# Mutations in a nanobody designed against LysX

The target was the alpha-aminoadipate--LysW ligase LysX protein from Nitrososphaerota.

Target sequence, possibly a single domain: MHSTAALEGLGVKVINCLNTGIFAGNKLFTHMLLKKAGVPTPDATVAFSKDSALQALDTQGYPKIIKPTVGSWGRLISKLNDKDSAEGIIESRENMYPIYQVHYLEEFVKRPPRDIRAIMVGDKIVAAIYRNSEHWKTNMALGGVAEPCKVTQEMEEMCIKAKKAVQGDIVGVDLMESEEKGLVVHEVNNTTEYKNTVRVCEVDIPSLMLDYALKIDK

Starting nanobody, numbered sequentially rather than by an antibody scheme: QVQLVESGGGVVQAGGSLRLSCAASGSLGDNYLAAWYRQAPGNVRRLVAAIDGGDGRTNYEDSVRGRFTISRDNAENTVSLQMNSLKPEDTAIYYCNVLIDDPRTYDASVSWGQGTQVTVSS

Computed backbone of the complex, before any changes:
Amino acid sequence: MHSTAALEGLGVKVINCLNTGIFAGNKLFTHMLLKKAGVPTPDATVAFSKDSALQALDTQGYPKIIKPTVGSWGRLISKLNDKDSAEGIIESRENMYPIYQVHYLEEFVKRPPRDIRAIMVGDKIVAAIYRNSEHWKTNMALGGVAEPCKVTQEMEEMCIKAKKAVQGDIVGVDLMESEEKGLVVHEVNNTTEYKNTVRVCEVDIPSLMLDYALKIDK
Amino acid sequence: QVQLVESGGGVVQAGGSLRLSCAASGSLGDNYLAAWYRQAPGNVRRLVAAIDGGDGRTNYEDSVRGRFTISRDNAENTVSLQMNSLKPEDTAIYYCNVLIDDPRTYDASVSWGQGTQVTVSS
């Protein structure tokens, strides 16, 4: 964020903009913006103490997903299966940093053992993959296994709304196939890894990103 | 579940040093939080120091800041606590704690060691 702000202050057009980094970099902000935009997303509760988090869990039930709001990049996300494990996990998280005292409690989404990563460039999904948990285990040493995901009109419309909600130009959108709610947006990534997507979908994502950047610079 | 074994406790004179080690039975990876807790007689167990296994960020209880240093060695699957300038009030059983997350399933485990005694003589 600091380098983005400095470049914009020097008059350099930056993709994505500073606001996208702020909004997508905080799970609470992303969640609120997705809800405001009418984008289906897993329900979440924010708690500001161990005791209030445990009270919310007692009311809402298990399982739940606990996340830090910032700076994790997939790290320190835990599934809470019962009160005893939740208490131990929440205590460990609180003892690390003051930021871990803000507990983002997200519903556990019942879904196939996969998720979807869609790469947005402008208003298009240029490629999408399934990320299968079984394939990741079986083929980790060989660079993992992702499978092409067919892009539907529903998926693209949902991802356009999600991208716009965070004021993004080039984002990754992570989706889940909820058994209960259908397709939901789980996360919007301001910076996204696309190496496996290029390989599996055989799409030149770097060239498409460059073409887009040159187009909007005019 | 990983098993945790603490070592390095013992009896030391005030002003002395000890190094505690916590060895894990399996790989911790780099997606874990580790901590040392201590429990003095008649008291609740309290945090001493914590470390993020991935980025190495640390947190310390105020009374040990500047005297104690937590560190990790991901290649050896160990977490250590260097304790310098020891005081009689540092006398306690010290426990290692590790939280590990599976980044694919988000399943998590919290493991505790059995503890190691530190006694600081005046």

All structures and binding outcomes were computed, and none had experimental support.

## L99→H

Under L99→H, the interface with the target was predicted to become much weaker. In the starting design, L99 in the binder's CDR3 lay against I89 and S92 on a target helix. The histidine mutant could not be placed reliably on the target. A polar ring was probably a poor substitute for leucine beside the hydrocarbon side chain of I89.

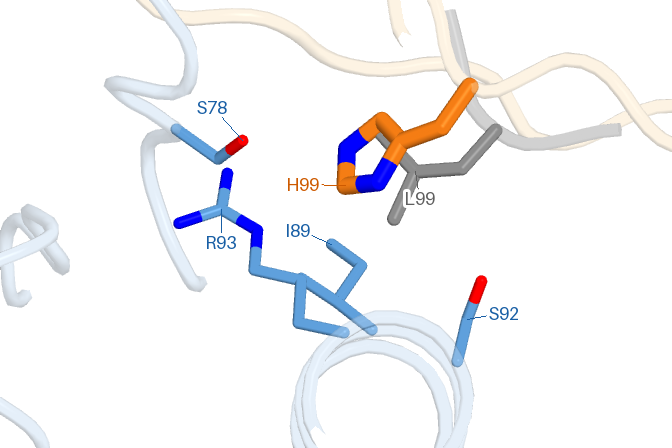
L99→H near target I89 and S92, with the old side chain in gray, the new one in orange and target residues in blue. In every panel, a dashed line is a polar contact in that particular model; a bond that most other predictions lack is treated as absent in the text.

## L33→R

The L33→R substitution greatly reduced predicted affinity relative to the starting design, still the current lead. L33, in the binder's CDR1, nestled among target L76, R93 and M96, whereas the mutant yielded no dependable binding geometry. Arginine may have been unsuitable because it brought a long, positively charged side chain into a largely nonpolar site beside target R93.

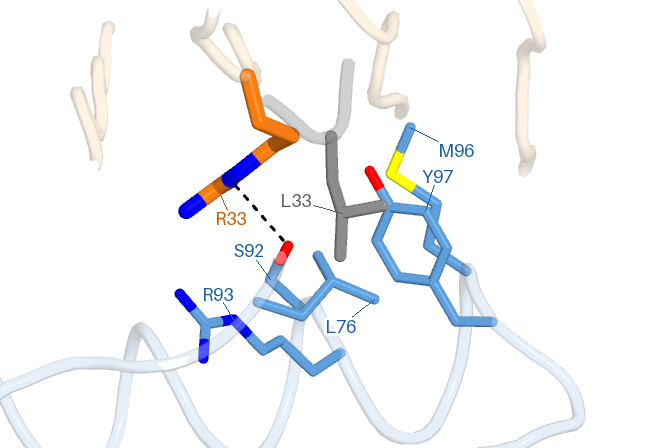
L33→R with target L76, R93 and M96.

## L33→G

L33→G made the nanobody a worse binder in the model. Its position on the target was again uncertain. Glycine offered no side chain to replace leucine's contacts with target L76, R93 and M96, which suggested that the site needed to be filled as well as kept free of added charge.

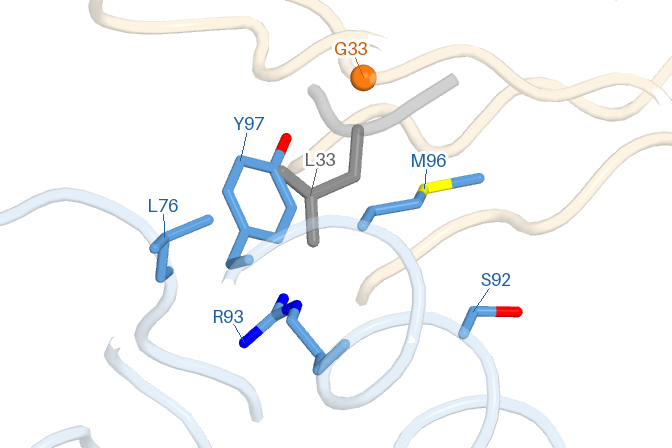
L33→G beside target L76, R93 and M96.

## L99→W

L99→W was notable for severely impairing computed binding. No trustworthy complex emerged to show what replaced leucine's contacts with target I89 and S92. Tryptophan is amply hydrophobic, so size or shape was the likelier problem. Like histidine, it put a rigid, flat ring where a compact aliphatic group had met the helix.

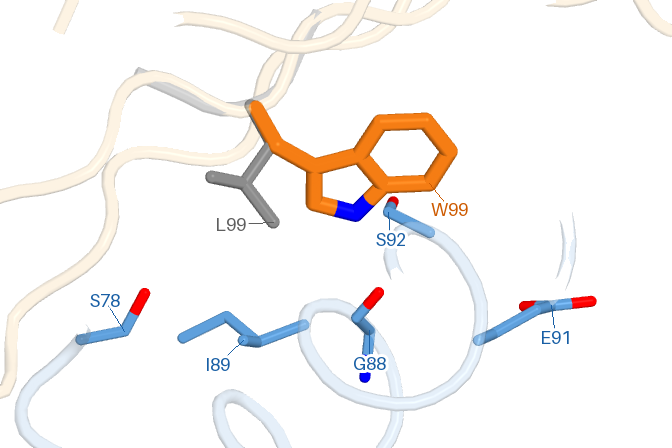
L99→W laid onto the earlier design's pose, near target G88, I89 and S92.

## R57→F/D101→N

With R57→F/D101→N, the design was predicted to rank far above the current lead as a binder. In CDR2, R57 had rested on target Y97, and phenylalanine kept that contact while also reaching M96. In CDR3, N101 preserved the aspartate's contact with target L76 and its hydrogen bond to S78, although it lay less closely against that serine.

Either the added nonpolar contact or the removal of a charge beside L76 could have helped, and this mutant alone could not distinguish them. It became the current lead, with both mutations carried forward.

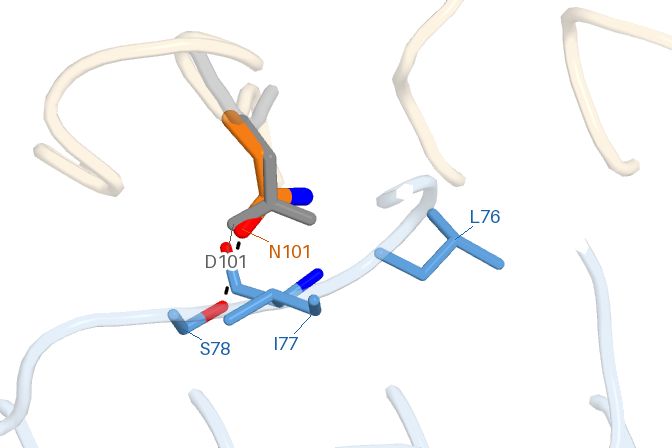
D101→N with target L76, I77 and S78.

## L33→M/R104→G

Here L33→M/R104→G lowered predicted binding. Methionine at binder position 33 still met target L76 and M96, but exchanged R93 for Y100. In CDR3, glycine gave up the contacts that R104 had made with target S133 and W136 and formed no lasting ones of its own. A more flexible loop or a looser fit at position 33 might have been responsible, and neither mutation was retained.

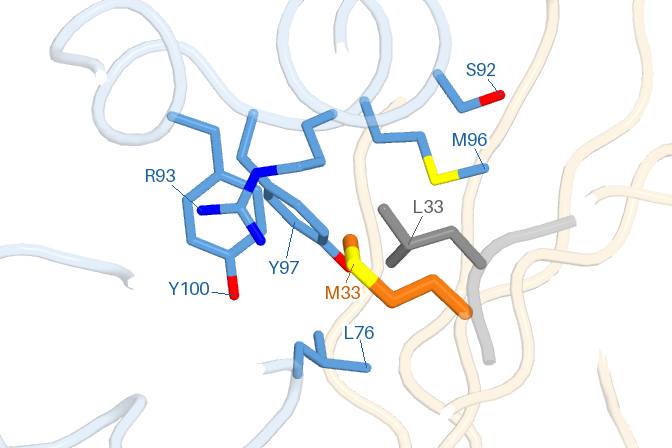
L33→M among target L76, R93, M96 and Y100.

## F57→Y/Y106→D

Under F57→Y/Y106→D, the modelled interface became much weaker. Tyrosine at position 57 touched target M96 and Y97, as phenylalanine had. The larger rearrangement was in CDR3, where Y106 had covered target strand residues I65, I77 and S78 and formed a backbone-to-backbone hydrogen bond with K79.

D106 left that site, hydrogen bonding to target H135 and W136 and forming a salt bridge with K137. Further hydrogen bonds linked binder D55 to target Y97, binder N101 to the target I77 backbone, and binder D107 to target N81. These polar gains apparently could not repay the lost strand contacts, although a cost from F57→Y could not be excluded.

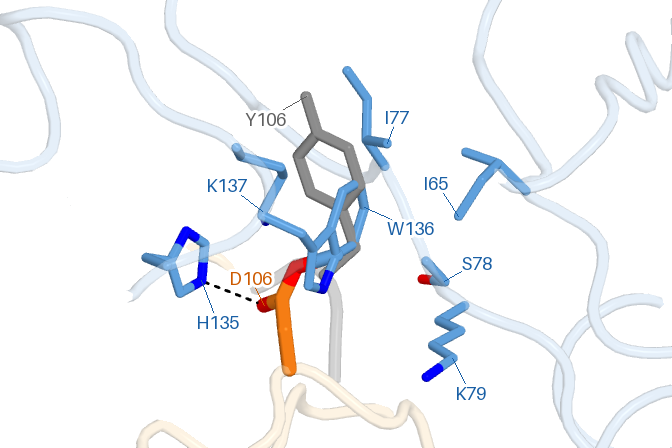
Y106→D with target I65, I77, S78, K79, H135, W136 and K137.

## T58→I/N101→M

The T58→I/N101→M substitutions were roughly neutral with respect to predicted affinity. Binder position 58, in CDR2, only grazed target M96 with either side chain. M101 stayed against target L76 but lost the hydrogen bond to S78. That bond therefore seemed dispensable, unless methionine's nonpolar surface or the new isoleucine compensated for it. The current lead was kept.

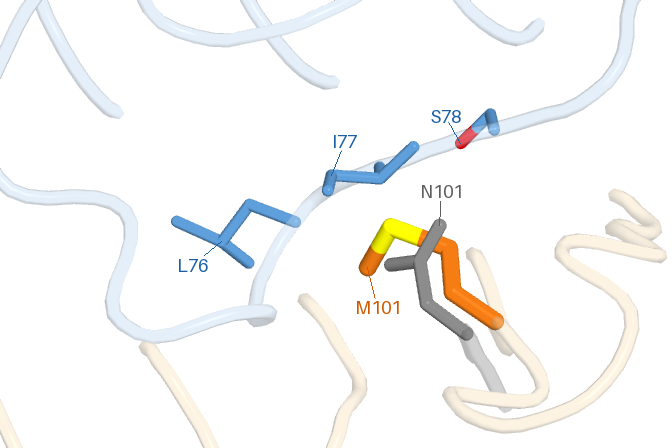
N101→M beside target L76, I77 and S78.

## L33→Y/A50→W

L33→Y/A50→W made the nanobody bind far worse, according to the prediction. L33 had fitted against target L76, R93 and M96, while A50 in CDR2 had only brushed N95 and M96. The mutant had no credible docked arrangement. Two large aromatic side chains may have crowded the region around target M96, but their separate effects were unknown.

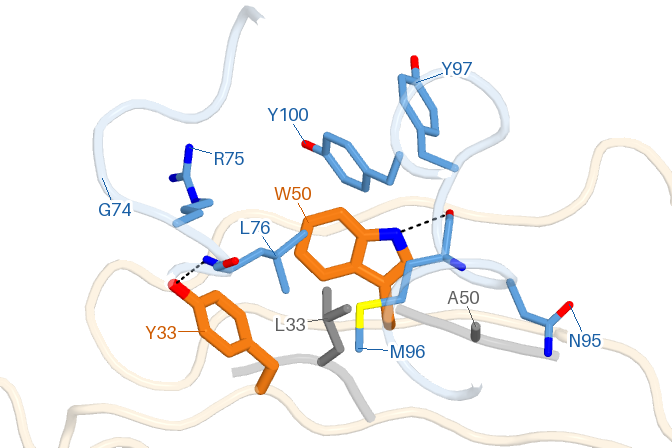
L33→Y/A50→W near target L76, N95, M96 and Y100.

## N101→T

N101→T was notable for leaving computed binding about where it was. Threonine reproduced both the asparagine's contact with target L76 and its hydrogen bond to S78, using a hydroxyl in place of an amide. Binder position 101 thus appeared to accept uncharged side chains of quite different shapes. N101 remained in the current lead.

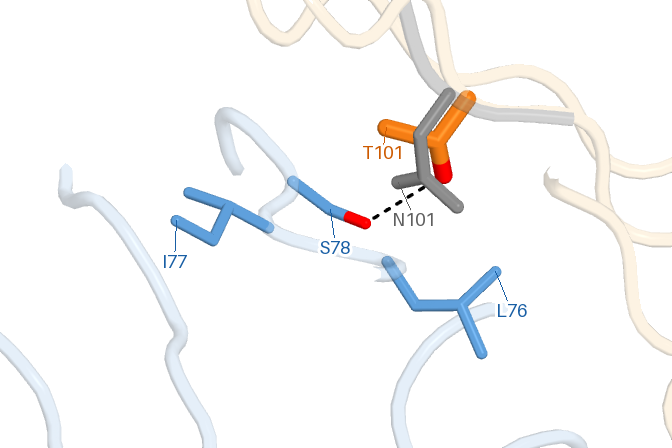
N101→T with target L76, I77 and S78.

## A50→L/Y106→R

With A50→L/Y106→R, the design was expected to rank far below the current lead as a binder. The model found no convincing placement for it. Leucine added bulk where alanine had just reached target N95 and M96. Arginine replaced the ring lying on target I65, I77 and S78 with a positive charge near K79. Crowding and charge mismatch were both plausible causes.

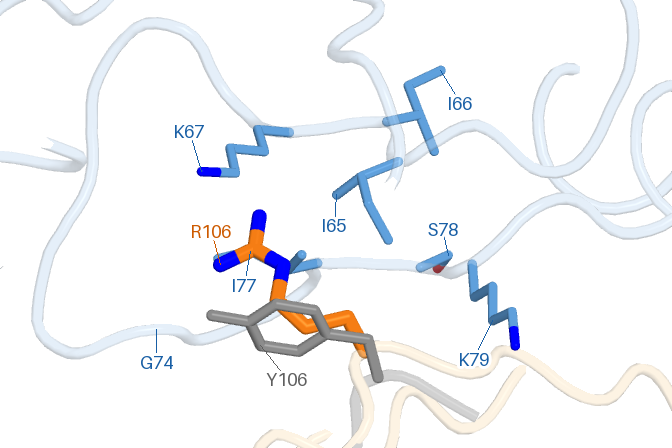
Y106→R laid onto the earlier design's pose, near target I65, K67, I77 and K79.

## L99→I/A108→S

Here L99→I/A108→S sharply lowered predicted binding. The nanobody shifted on the target, and its I99 met target M96 instead of I89 and S92, while its S108 stayed against target S78 as alanine had. Binder A35 and L47 gained contacts with target M96, and binder A50 with target Y97. Meanwhile, binder L33 lost target R93, and framework residues Y37 and L47 lost their hydrogen bond and contact, respectively, with target N95.

Isoleucine branches closer to the backbone than leucine and may have fitted the helix poorly, though the added hydroxyl at position 108 could also have contributed.

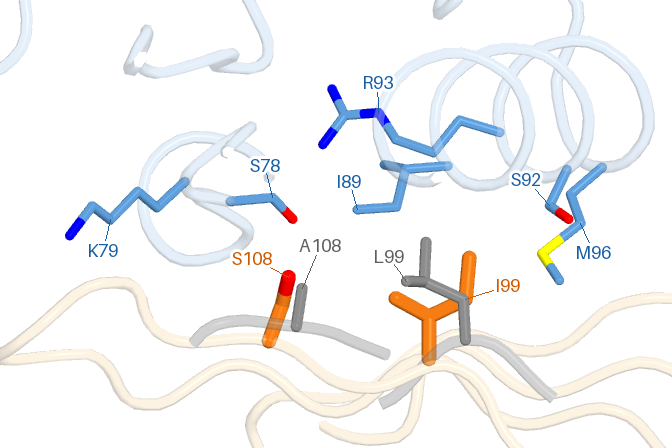
L99→I/A108→S with target S78, I89, S92 and M96.

## F57→R

Under F57→R, the interface was predicted to become stronger. Phenylalanine had lain on target M96 and Y97, whereas arginine rested against target I99 and hydrogen bonded to target Y100. Binder A50 also settled against target N95. Arginine probably suited this loop because it combines a nonpolar stem with a hydrogen-bonding tip.

This mutant became the current lead. Since it restored the original R57, it differed from the start only by D101→N, which identified that mutation as the source of the earlier gain.

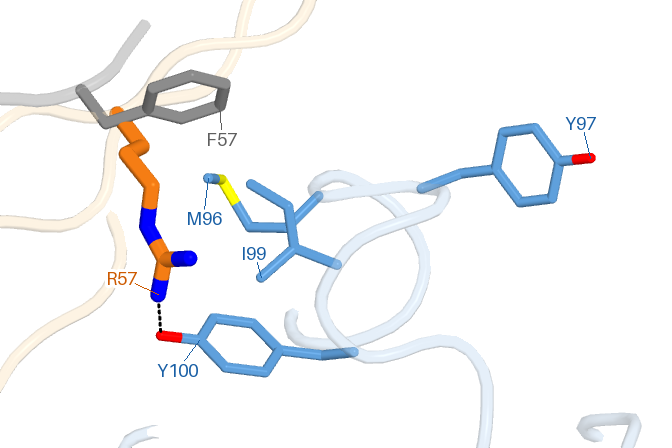
F57→R with target M96, Y97, I99 and Y100.

## D52→W/N59→Q

The D52→W/N59→Q substitutions greatly reduced modelled affinity. In the binder's CDR2, D52 had formed a salt bridge with target R75 and a hydrogen bond to Y100, while N59 had bonded to the backbone of target N95. No reliable complex was obtained for the mutant. Tryptophan could not supply the negative charge, and the longer glutamine may have overshot its partner, so either mutation could have been damaging.

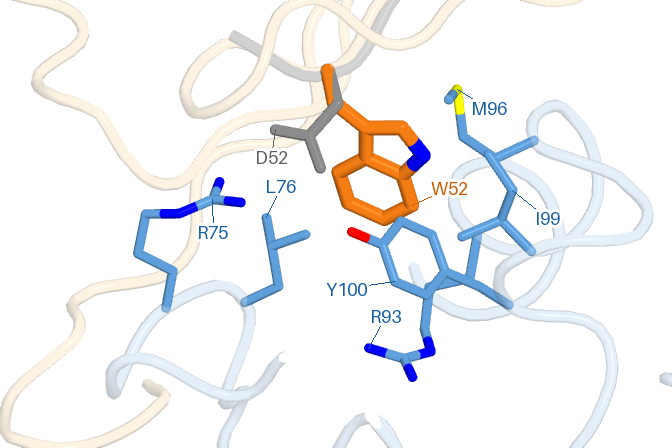
D52→W laid onto the earlier design's pose, near target R75, M96 and Y100.

## R104→N/Y106→M

R104→N/Y106→M made the nanobody a far worse binder in the model. R104 had only skimmed target S133, E134 and K137, and asparagine was similarly peripheral. M106 kept the backbone hydrogen bond with target K79 and the contacts with I65 and I77, but no longer lay against S78 and K79. Elsewhere, binder R57 gained a contact with target Y97 and binder N97 a hydrogen bond to target S92, while binder A50 drew away from target N95.

Methionine may have covered the strand less fully than tyrosine's broad ring, although the change at position 104 could have shared the responsibility. Neither mutation was retained.

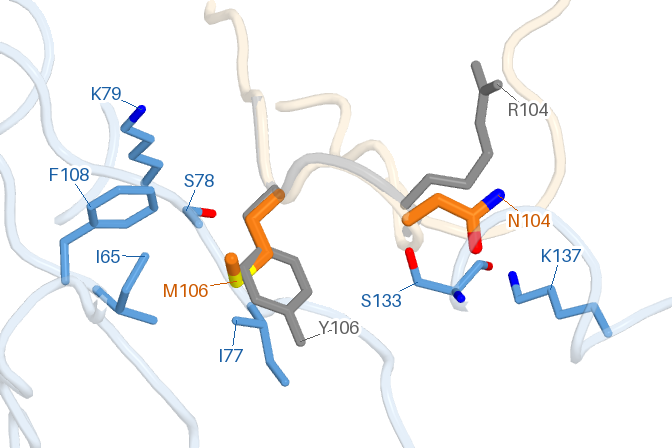
R104→N/Y106→M with target I65, I77, S78, K79, S133 and K137.

## The resulting design

The best design overall was the mutant obtained with F57→R, whose only net change was D101→N. It was predicted to bind far better than the starting nanobody, with a confidently modelled interface.

Final sequence: QVQLVESGGGVVQAGGSLRLSCAASGSLGDNYLAAWYRQAPGNVRRLVAAIDGGDGRTNYEDSVRGRFTISRDNAENTVSLQMNSLKPEDTAIYYCNVLINDPRTYDASVSWGQGTQVTVSS

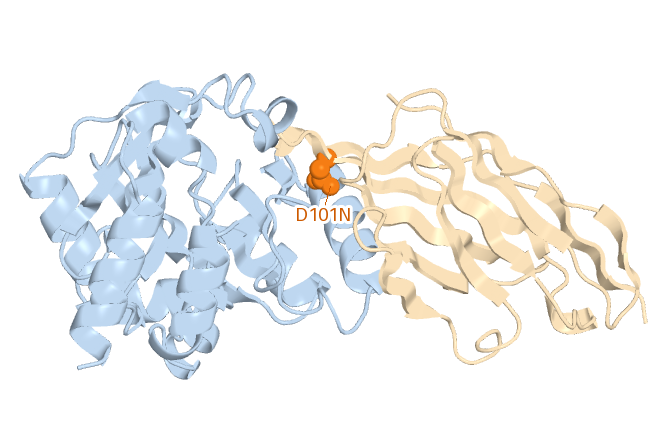
The whole final complex, with the target in pale blue, the binder in pale orange and the side chain that differs from the start as orange spheres.

## What the predictions favored against LysX

The predictions favored leucine at binder position 33, among target L76, R93, M96 and Y100, and at position 99, against target I89 and S92. They also favored tyrosine at position 106, covering target I65 and I77 to K79. Every mutant altering one of these residues fared worse, though position 106 was never changed alone.

At binder position 101, beside target L76 and S78, the preference was for an uncharged side chain. Asparagine far outperformed aspartate, while threonine, and methionine in a double mutant, did about as well as asparagine. Shedding the charge therefore seemed more important than the hydrogen bond.

Polar contacts completed the preferred interface. Binder D52 and D55 formed salt bridges with target R75, binder Y37 and N59 hydrogen bonded to target N95, and arginine, reaching target Y100, was favored over phenylalanine at binder position 57.

The predictions argued against arginine or glycine at position 33, rings at position 99 and a negative charge at position 101. Less directly, they discouraged enlarging A50, replacing D52 or N59, and trading the strand contacts of Y106 for polar contacts elsewhere.